Student: The target is a DUF2513 domain-containing protein: MKLNEDCVRAVLLDVENEYQFGSFLHLKDFEESQSSKFSKEEIEYTIIRLEEAGFIIATIDWVNARPFYVSVGSLTWKGHEFLDNVRDSKVWSETKVVASKVGSVSLSMLATIASSVITKSLGLN

The starting design is an antibody Fv: VH: EVQLVQSGAEVKKPGSSVKVSCKASGGSFSSSIISWVRQAPGQGLEWMGVILLEKGLTNYAQKFQGRVTITADESTSTAYMELSSLRSEDTAVYYCARELYDTPDRGFQYWGQGTLVTVSS VL: NFMLTQPHSVSESPGKTVTISCTRSSGDIIPHAVQWYQQRPGSAPTTVIYEFKKRPSGVPDRFSGSIDSSSNSASLTISGLKTEDEADYYCQSKEDGSPTAVFGGGTKLTVL

Co-folded model of the target and the binder:
Amino acid sequence: MKLNEDCVRAVLLDVENEYQFGSFLHLKDFEESQSSKFSKEEIEYTIIRLEEAGFIIATIDWVNARPFYVSVGSLTWKGHEFLDNVRDSKVWSETKVVASKVGSVSLSMLATIASSVITKSLGLN
Amino acid sequence: EVQLVQSGAEVKKPGSSVKVSCKASGGSFSSSIISWVRQAPGQGLEWMGVILLEKGLTNYAQKFQGRVTITADESTSTAYMELSSLRSEDTAVYYCARELYDTPDRGFQYWGQGTLVTVSS
Amino acid sequence: NFMLTQPHSVSESPGKTVTISCTRSSGDIIPHAVQWYQQRPGSAPTTVIYEFKKRPSGVPDRFSGSIDSSSNSASLTISGLKTEDEADYYCQSKEDGSPTAVFGGGTKLTVL
């Protein structure tokens, strides 16, 4: 399954907006806001990769190397930093245009490109 | 309103098998997480296994691995637990339980009435 | 694999407060939600607390849950005890990375 960068950004926004101390977010919470854009399977895959990458704190339960379900806590510092670069819709749109010229780019590279887009928009080059 | 209704009490001989049913009403059965929990006379609750219907995934407690099979029939909204190679220590009340909101963090919100299985010669 | 340890029994007078502990033997308790079930004789268990502190609809607010990460434990507190609270109480959590559930040994609450 291919990682969808739009789903990455959407999941991170949902975590930021919905997280409360002492609570967990579950797959249904993301589906309520995102199901018209992304499948349940795609949202689940994105959560798993974001936990692996250290962008969110989450618990993933496995049965025979298949995901049973997910339970999501909060953004990490790294997750906040990434989201701060890609939050703005115009910045995100421009970031994707730049990234498409290079072909396949990592999430780390998307954050770097987004930071550059923000710097240019502020006139700081 | 969610309800779980289980099949009636059974008396079994050692070495045989038992299959207990759990018919669900209310809510979406296909998105259910259904666990089986047993309780021997005068003892505590013991988790046996779970089925996640949406993905067709099952997980069993190590103690029961190889003896327990949990299945479901979506057309009748019924889950089943089959325990084979019965011993006298398998005498217990067997419960089905349904988890809320597809989350393990929420625990078992709905319980069947229990099914007594007695294993004796 | 881990165990959840509860006191075997507790008792207290009507109107008083009781606390039942649930200690996890290995792995941190916090990432794995703890539930509490009440079971009266001859009946199926019912949930009184889920996700450490949350009450299902219909459970009185005199039932509360708490966490103590330093002792790796969760607790059920019942204030304003009533004779109808006399029951067995079980905590439950799960293994790390698996949907495997584990119950505590149970606590018999007597209201004198």
């Amino acid at each position: 399954m291919k990682l969808n960068e739009d789903c990455v950004r959407a999941v991170l926004l949902d975590v930021e907006n919905e997280y409360q101390f002492g609570s967990f977010l579950h797959l249904k919470d993301f589906e309520e806001s995102q199901s018209s854009k992304f499948s349940k399977e795609e949202i689940e895959y994105t959560i798993i990769r974001l936990e692996e990458a250290g962008f969110i704190i989450a618990t993933i339960d496995w049965v025979n190397a298949r995901p049973f379900y997910v339970s999501v806590g909060s953004l990490t510092w790294k997750g906040h930093e990434f989201l701060d670069n890609v939050r703005d819709s115009k910045v995100w749109s421009e970031t994707k245009v730049v990234a498409s010229k290079v072909g396949s780019v990592s999430l780390s590279m998307l954050a770097t490109i987004a930071s550059s887009v923000i710097t240019k928009s502020l006139g700081l080059n | 309103e969610v309800q779980l209704v289980q099949s009636g009490a059974e008396v079994k001989k050692p070495g045989s098998s038992v299959k207990v049913s759990c018919k669900a009403s209310g809510g979406s059965f296909s998105s259910s997480i259904i666990s089986w929990v047993r309780q021997a006379p005068g003892q505590g609750l013991e988790w046996m296994g779970v089925i996640l219907l949406e993905k067709g995934l099952t997980n069993y407690a190590q103690k029961f691995q190889g003896r327990v099979t949990i299945t479901a029939d979506e057309s009748t909204s019924t889950a089943y637990m089959e325990l084979s190679s019965l011993r006298s220590e398998d005498t217990a009340v067997y419960y089905c339980a349904r988890e809320l909101y597809d989350t393990p963090d929420r625990g078992f919100q709905y319980w069947g009435q229990g099914t007594l299985v007695t294993v004796s010669s | 694999n881990f165990m959840l340890t509860q006191p075997h029994s507790v008792s207290e007078s009507p109107g008083k407060t009781v606390t039942i502990s649930c200690t996890r033997s290995s792995g941190d308790i916090i990432p794995h939600a703890v539930q509490w079930y009440q079971q009266r004789p001859g009946s199926a268990p019912t949930t009184v607390i889920y996700e450490f502190k949350k009450r299902p609809s219909g459970v009185p607010d005199r039932f509360s849950g708490s966490i103590d990460s330093s002792s790796n434990s969760a607790s059920l507190t019942i204030s304003g005890l009533k004779t109808e609270d006399e029951a067995d109480y079980y905590c439950q959590s799960k293994e790390d990375g698996s949907p495997t559930a584990v119950f505590g040994g149970g606590t018999k609450l007597t209201v004198l």

How does it sit?

Tutor: All structures and binding effects here are computed, not measured. Numbering is sequential along each chain; HC and LC mark the binder's heavy and light chains, and residues without a chain label are the target's.

HC V50, HC L52, HC L57 and LC P99 gather around F68, on a target strand. Salt bridges join HC E54 to K40, HC K55 to E44, and LC K94 to D61.

Student: What does LC P to S at position 31 do alongside LC P to H at position 99? The first proline grazes F24 and T59; the second rests against V63 and F68.

Tutor: The modelled interaction gets weaker, and no reliable pose emerges. Histidine may fit that hydrophobic patch poorly, though either substitution could be responsible.

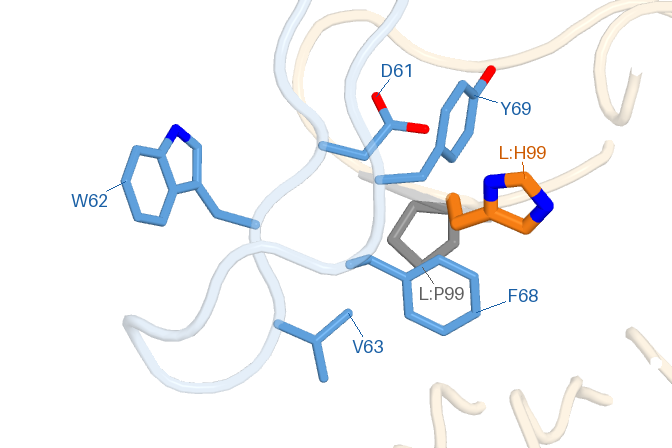
LC P to H at position 99 near V63 and F68, with the old side chain gray, the new one orange and target residues blue. In every panel, a dashed line is a polar contact in that particular model; the description keeps to bonds found in a majority of the models.

Student: What about HC L to P at position 57 and HC D to P at position 105? The leucine lies against R66 and F68; the aspartate hydrogen-bonds to H26 and S71.

Tutor: This pair weakens the modelled interaction, leaving its placement uncertain. Proline cannot reproduce aspartate's side-chain hydrogen bonds and may distort either loop.

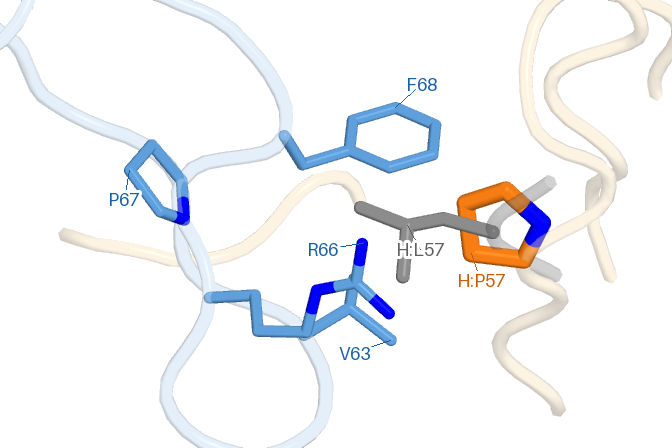
HC L to P at position 57, beside R66 and F68.

Student: HC N59 touches V63, and LC K94 pairs with D61. Suppose we take HC N to D at position 59 and LC K to Q at position 94?

Tutor: The modelled interaction is weaker. The new contacts are unclear, but removing a positive charge and adding a negative one plausibly suits acidic D61 poorly.

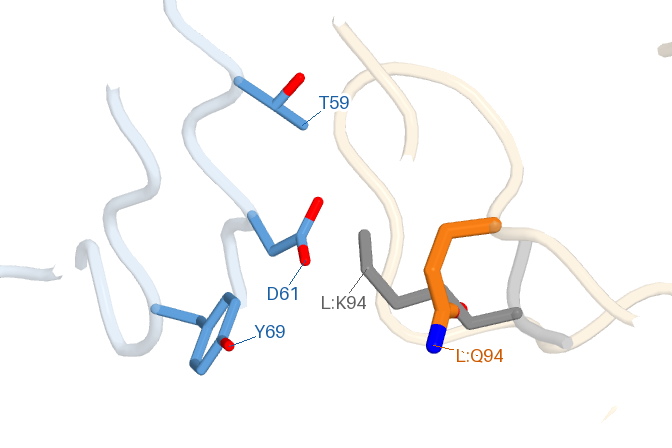
LC K to Q at position 94, with T59, D61 and Y69.

Student: And HC L to E at position 52 with LC P to L at position 99? Both old residues contact F68, and the proline also meets V63.

Tutor: The modelled interaction gets much weaker, with no dependable pose. Burying a charge beside F68 could be costly, and leucine, although hydrophobic, lacks proline's compact ring.

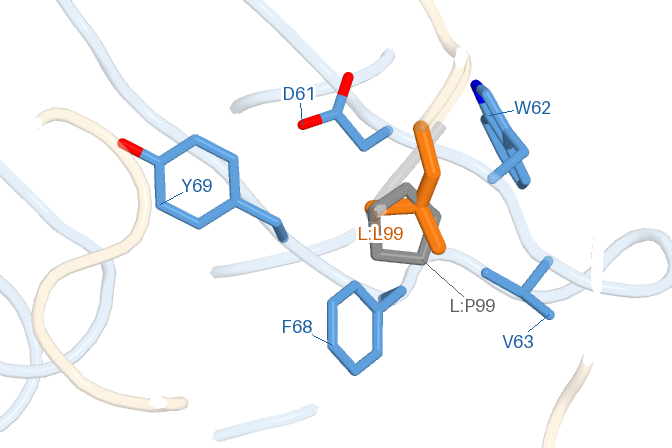
LC P to L at position 99, near V63 and F68.

Student: Another variant combines HC P to K at position 104, LC H to R at position 32 and LC P to K at position 99. The old residues respectively contact Y69, brush T59, and sit against V63 and F68.

Tutor: It gives a much weaker modelled interaction and cannot be placed reliably. Lysine at the hydrophobic patch is one suspect among three added positive charges.

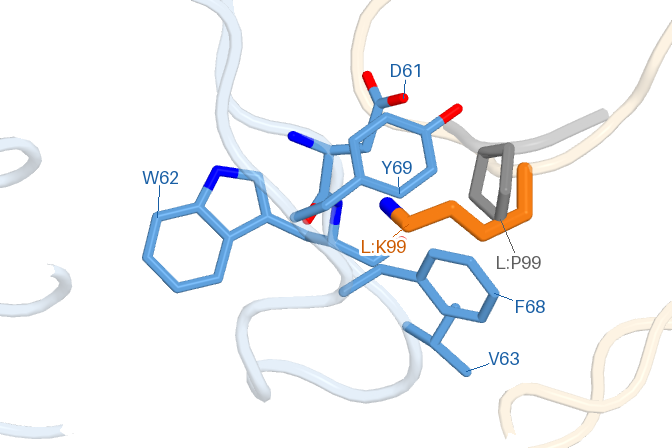
LC P to K at position 99, overlaid on the earlier design's pose near V63 and F68.

Student: What happens with HC L to N at position 52 and LC E to F at position 51? The leucine contacts F68; the glutamate hardly reaches F24 and H26.

Tutor: The modelled interaction gets stronger, making this the running best. HC N52 still touches F68 and adds a hydrogen bond to its backbone, while LC F51 lies against F24. Elsewhere, LC K54 bonds to the G22 backbone, HC D105 loses its bond to S71, and HC E54 approaches like-charged E31. The new bonds, the aromatic packing or both may outweigh those costs.

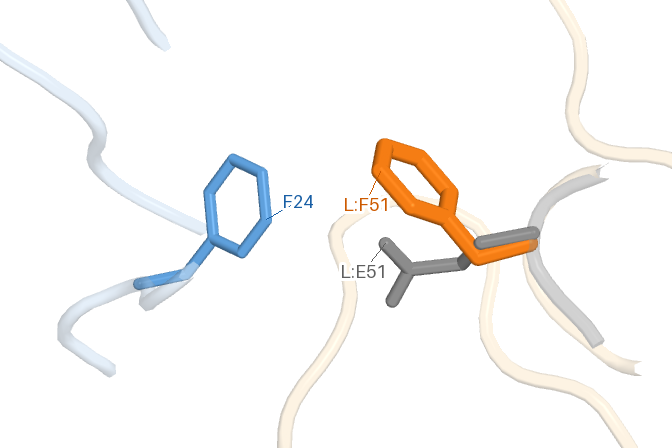
LC E to F at position 51 beside F24, with the old binder overlaid on the new pose.

Student: From there, consider HC R to Y at position 106 and LC P to M at position 99. The arginine pairs with D61 and touches Y69; the proline still meets V63 and F68.

Tutor: The modelled interaction weakens sharply, and the pose is unresolved. Losing the salt bridge could matter, as could exchanging a rigid ring for flexible methionine.

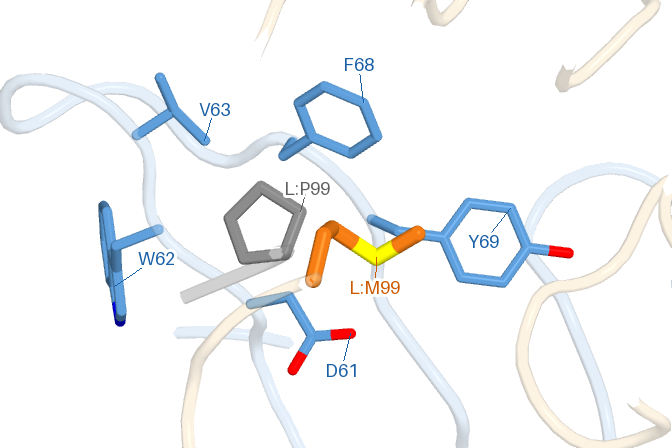
LC P to M at position 99, with D61, V63 and F68.

Student: How about HC N to V at position 52 and LC G to Y at position 97? They currently hydrogen-bond to the backbones of F68 and W62, respectively.

Tutor: A much weaker modelled interaction results, without a trustworthy pose. Valine's side chain cannot hydrogen-bond, and tyrosine may disfavor a backbone shape that glycine allows.

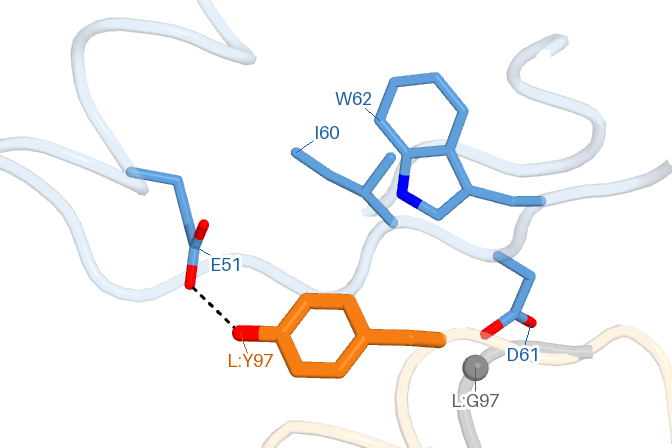
LC G to Y at position 97, near I60, D61 and W62.

Student: HC T58 only grazes V63, and LC P31 now has no consistent contact. What follows from HC T to I at position 58 and LC P to R at position 31?

Tutor: The modelled interaction strengthens, so both join the running best. Isoleucine also just grazes V63, and arginine finds no steady partner. HC E54 is no longer close to E31, but the substituted residues' own contacts don't explain the gain.

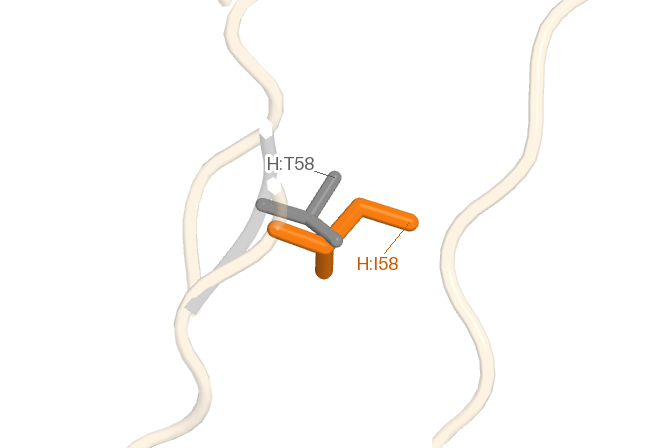
HC T to I at position 58, with no target residue close enough to draw.

Student: Now take HC E to Q at position 54, HC L to K at position 57 and LC G to H at position 97. These respectively pair with K40, contact R66 and F68, and bond to the W62 backbone.

Tutor: The modelled interaction becomes far weaker. With no clear pose, possible causes include losing the salt bridge, putting lysine beside positive R66, and crowding the glycine's site.

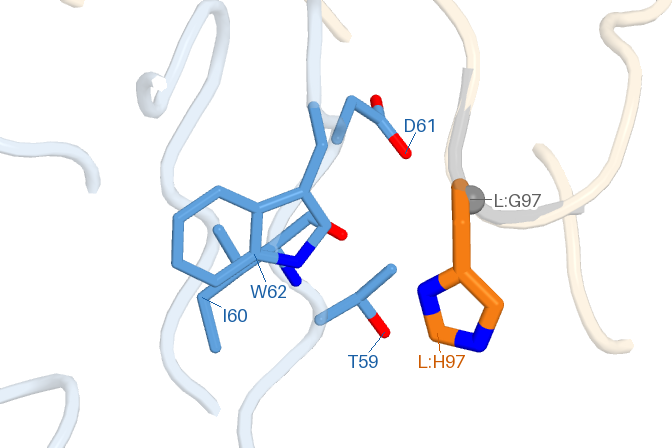
LC G to H at position 97, overlaid on the earlier design's pose near D61 and W62.

Student: What of HC K to V at position 55, HC L to W at position 57 and HC N to Y at position 59? The lysine engages E44 and the P67 backbone, the leucine R66 and F68, and the asparagine V63.

Tutor: Together they greatly weaken the modelled interaction and leave the geometry uncertain. Valine cannot keep lysine's salt bridge, and two large aromatics may overfill this surface.

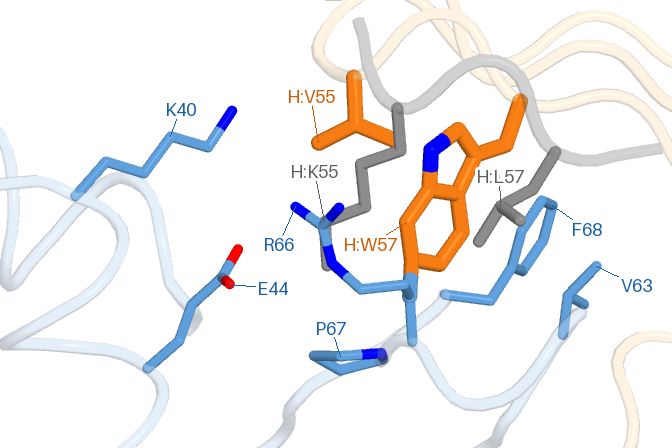
HC L to W at position 57 and HC K to V at position 55, with E44, R66, P67 and F68.

Student: And HC P to K at position 104 with LC K to R at position 94? The proline touches Y69, and the old lysine pairs with D61.

Tutor: The modelled interaction gets weaker. HC K104 contacts Y69 and forms a salt bridge with D61, while LC R94 rests on Y69 without that bridge. Keeping a charge need not keep its partner, and the replacement pairing may be less favorable.

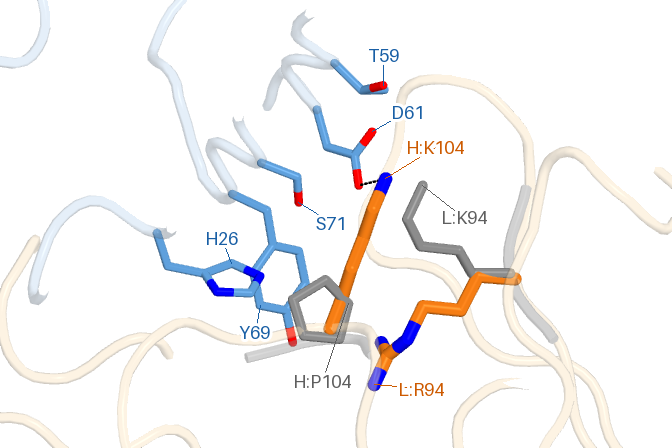
HC P to K at position 104 and LC K to R at position 94, near D61 and Y69.

Student: HC I51 brushes F68, while HC D102 brushes K28 and Y69. How do HC I to V at position 51 and HC D to L at position 102 fare?

Tutor: They weaken the modelled interaction. Both new residues remain marginal contacts, but HC D105 loses its bond to H26 and HC E54 nears E31 again, suggesting an indirect cost.

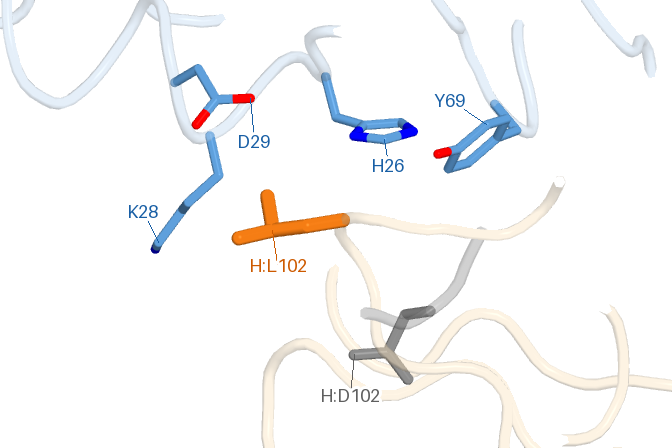
HC D to L at position 102 near H26, K28 and Y69, with the old binder overlaid on the new pose.

Student: Consider HC Y to L at position 101, HC P to K at position 104 and LC F to E at position 51. The tyrosine's backbone bonds to K28, the proline touches Y69, and the phenylalanine covers G22, S23 and F24.

Tutor: The modelled interaction gets stronger, and all three enter the running best. HC L101 packs against Y69, HC K104 forms salt bridges with helical D29 and E32, and the restored LC E51 touches F24 and hydrogen-bonds to H26. Packing also grows around F68 and Y69, although HC T103 and HC D105 lose contacts with H26.

The same lysine appears in two weaker variants, so its value probably depends on its neighbors letting it reach that acidic pair. No substitution earns the credit alone.

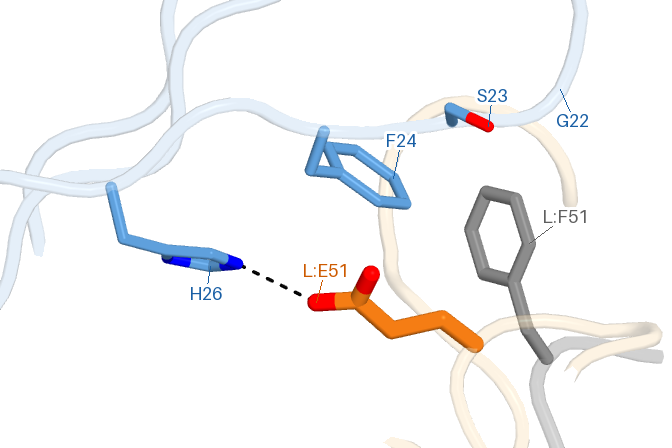
LC F to E at position 51, with G22, S23, F24 and H26.

Student: What about HC L to I at position 57 and LC R to Y at position 31? The leucine contacts R66 and F68; the arginine now skims F24, I57 and T59.

Tutor: The modelled interaction is essentially unchanged, so the running best stays. Isoleucine keeps both contacts and adds V63; tyrosine touches I57 and bonds through its backbone to T59. HC K55 loses its packing against F68, perhaps offsetting those additions.

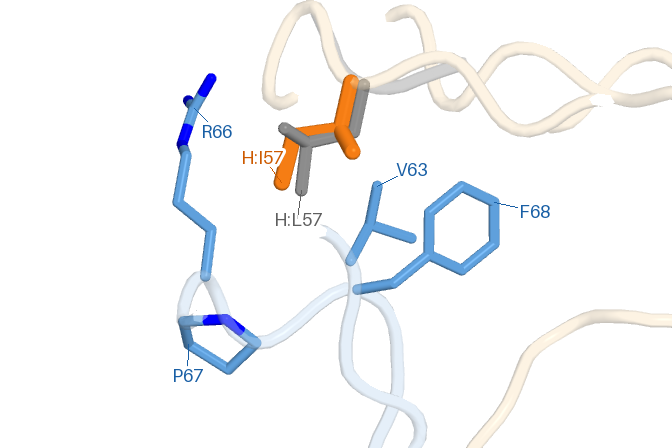
HC L to I at position 57, beside V63, R66 and F68.

Student: And LC A to P at position 33 with LC D to H at position 96? The alanine rests on F24; the aspartate grazes T59.

Tutor: The modelled interaction holds about level, and neither is kept. Both contacts persist, while small gains and losses elsewhere may cancel.

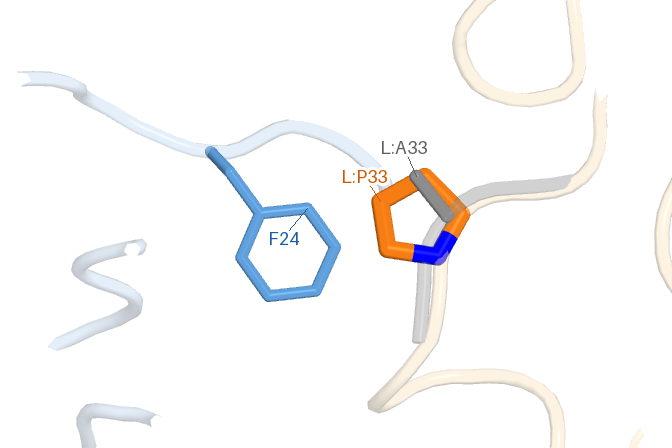
LC A to P at position 33, beside F24.

Student: Suppose we combine HC L to E at position 57, HC D to H at position 102 and LC E to Y at position 51. The old residues respectively contact R66 and F68, bond to K28, and engage F24 and H26.

Tutor: The modelled interaction gets much weaker. HC E57 gains a salt bridge with R66, but the pose shifts. The bonds from the other two positions to K28 and H26 disappear, as do HC E54's bridge to K40 and HC E99's bond to Y69. The new contacts apparently cannot repay those losses.

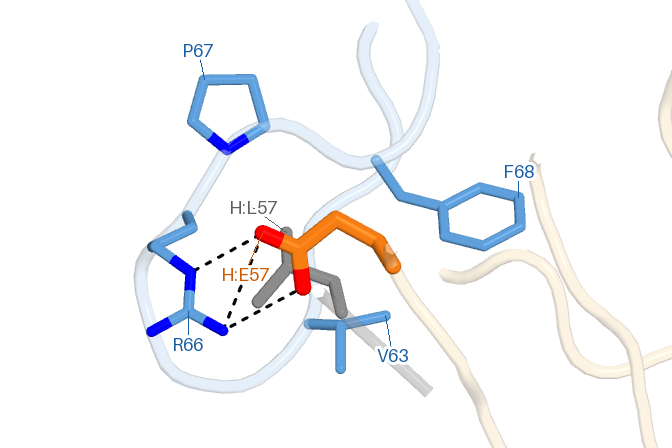
HC L to E at position 57, with R66 and F68.

Student: Which design comes out best overall?

Tutor: The variant carrying HC N52, HC I58, HC L101, HC K104 and LC R31, whose modelled interaction is much stronger than the start's: VH: EVQLVQSGAEVKKPGSSVKVSCKASGGSFSSSIISWVRQAPGQGLEWMGVINLEKGLINYAQKFQGRVTITADESTSTAYMELSSLRSEDTAVYYCARELLDTKDRGFQYWGQGTLVTVSS VL: NFMLTQPHSVSESPGKTVTISCTRSSGDIIRHAVQWYQQRPGSAPTTVIYEFKKRPSGVPDRFSGSIDSSSNSASLTISGLKTEDEADYYCQSKEDGSPTAVFGGGTKLTVL

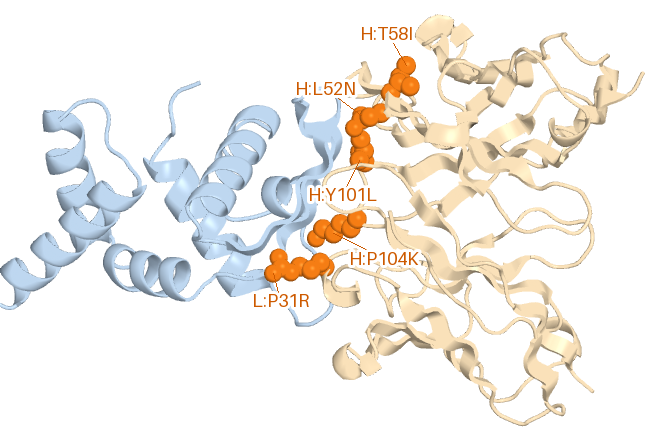
The whole final complex, with the target pale blue, the binder pale orange and side chains that differ from the start as orange spheres.

Student: So what does this target want from a binder?

Tutor: The predictions favor moderately sized hydrophobic side chains around V63, F68 and Y69: HC I33, HC V50, HC L101, LC P99, and leucine or isoleucine at HC position 57. They also favor hydrogen bonds to the strand backbones from HC N52 and LC G97. Around that core, they favor complementary charges: HC E54 for K40, HC K55 for E44, HC K104 for D29 and E32, and LC K94 for D61.

They argue against replacing LC P99 or LC G97, putting charges at HC positions 52 or 57, and giving up established salt bridges, although each warning rests on variants with several substitutions.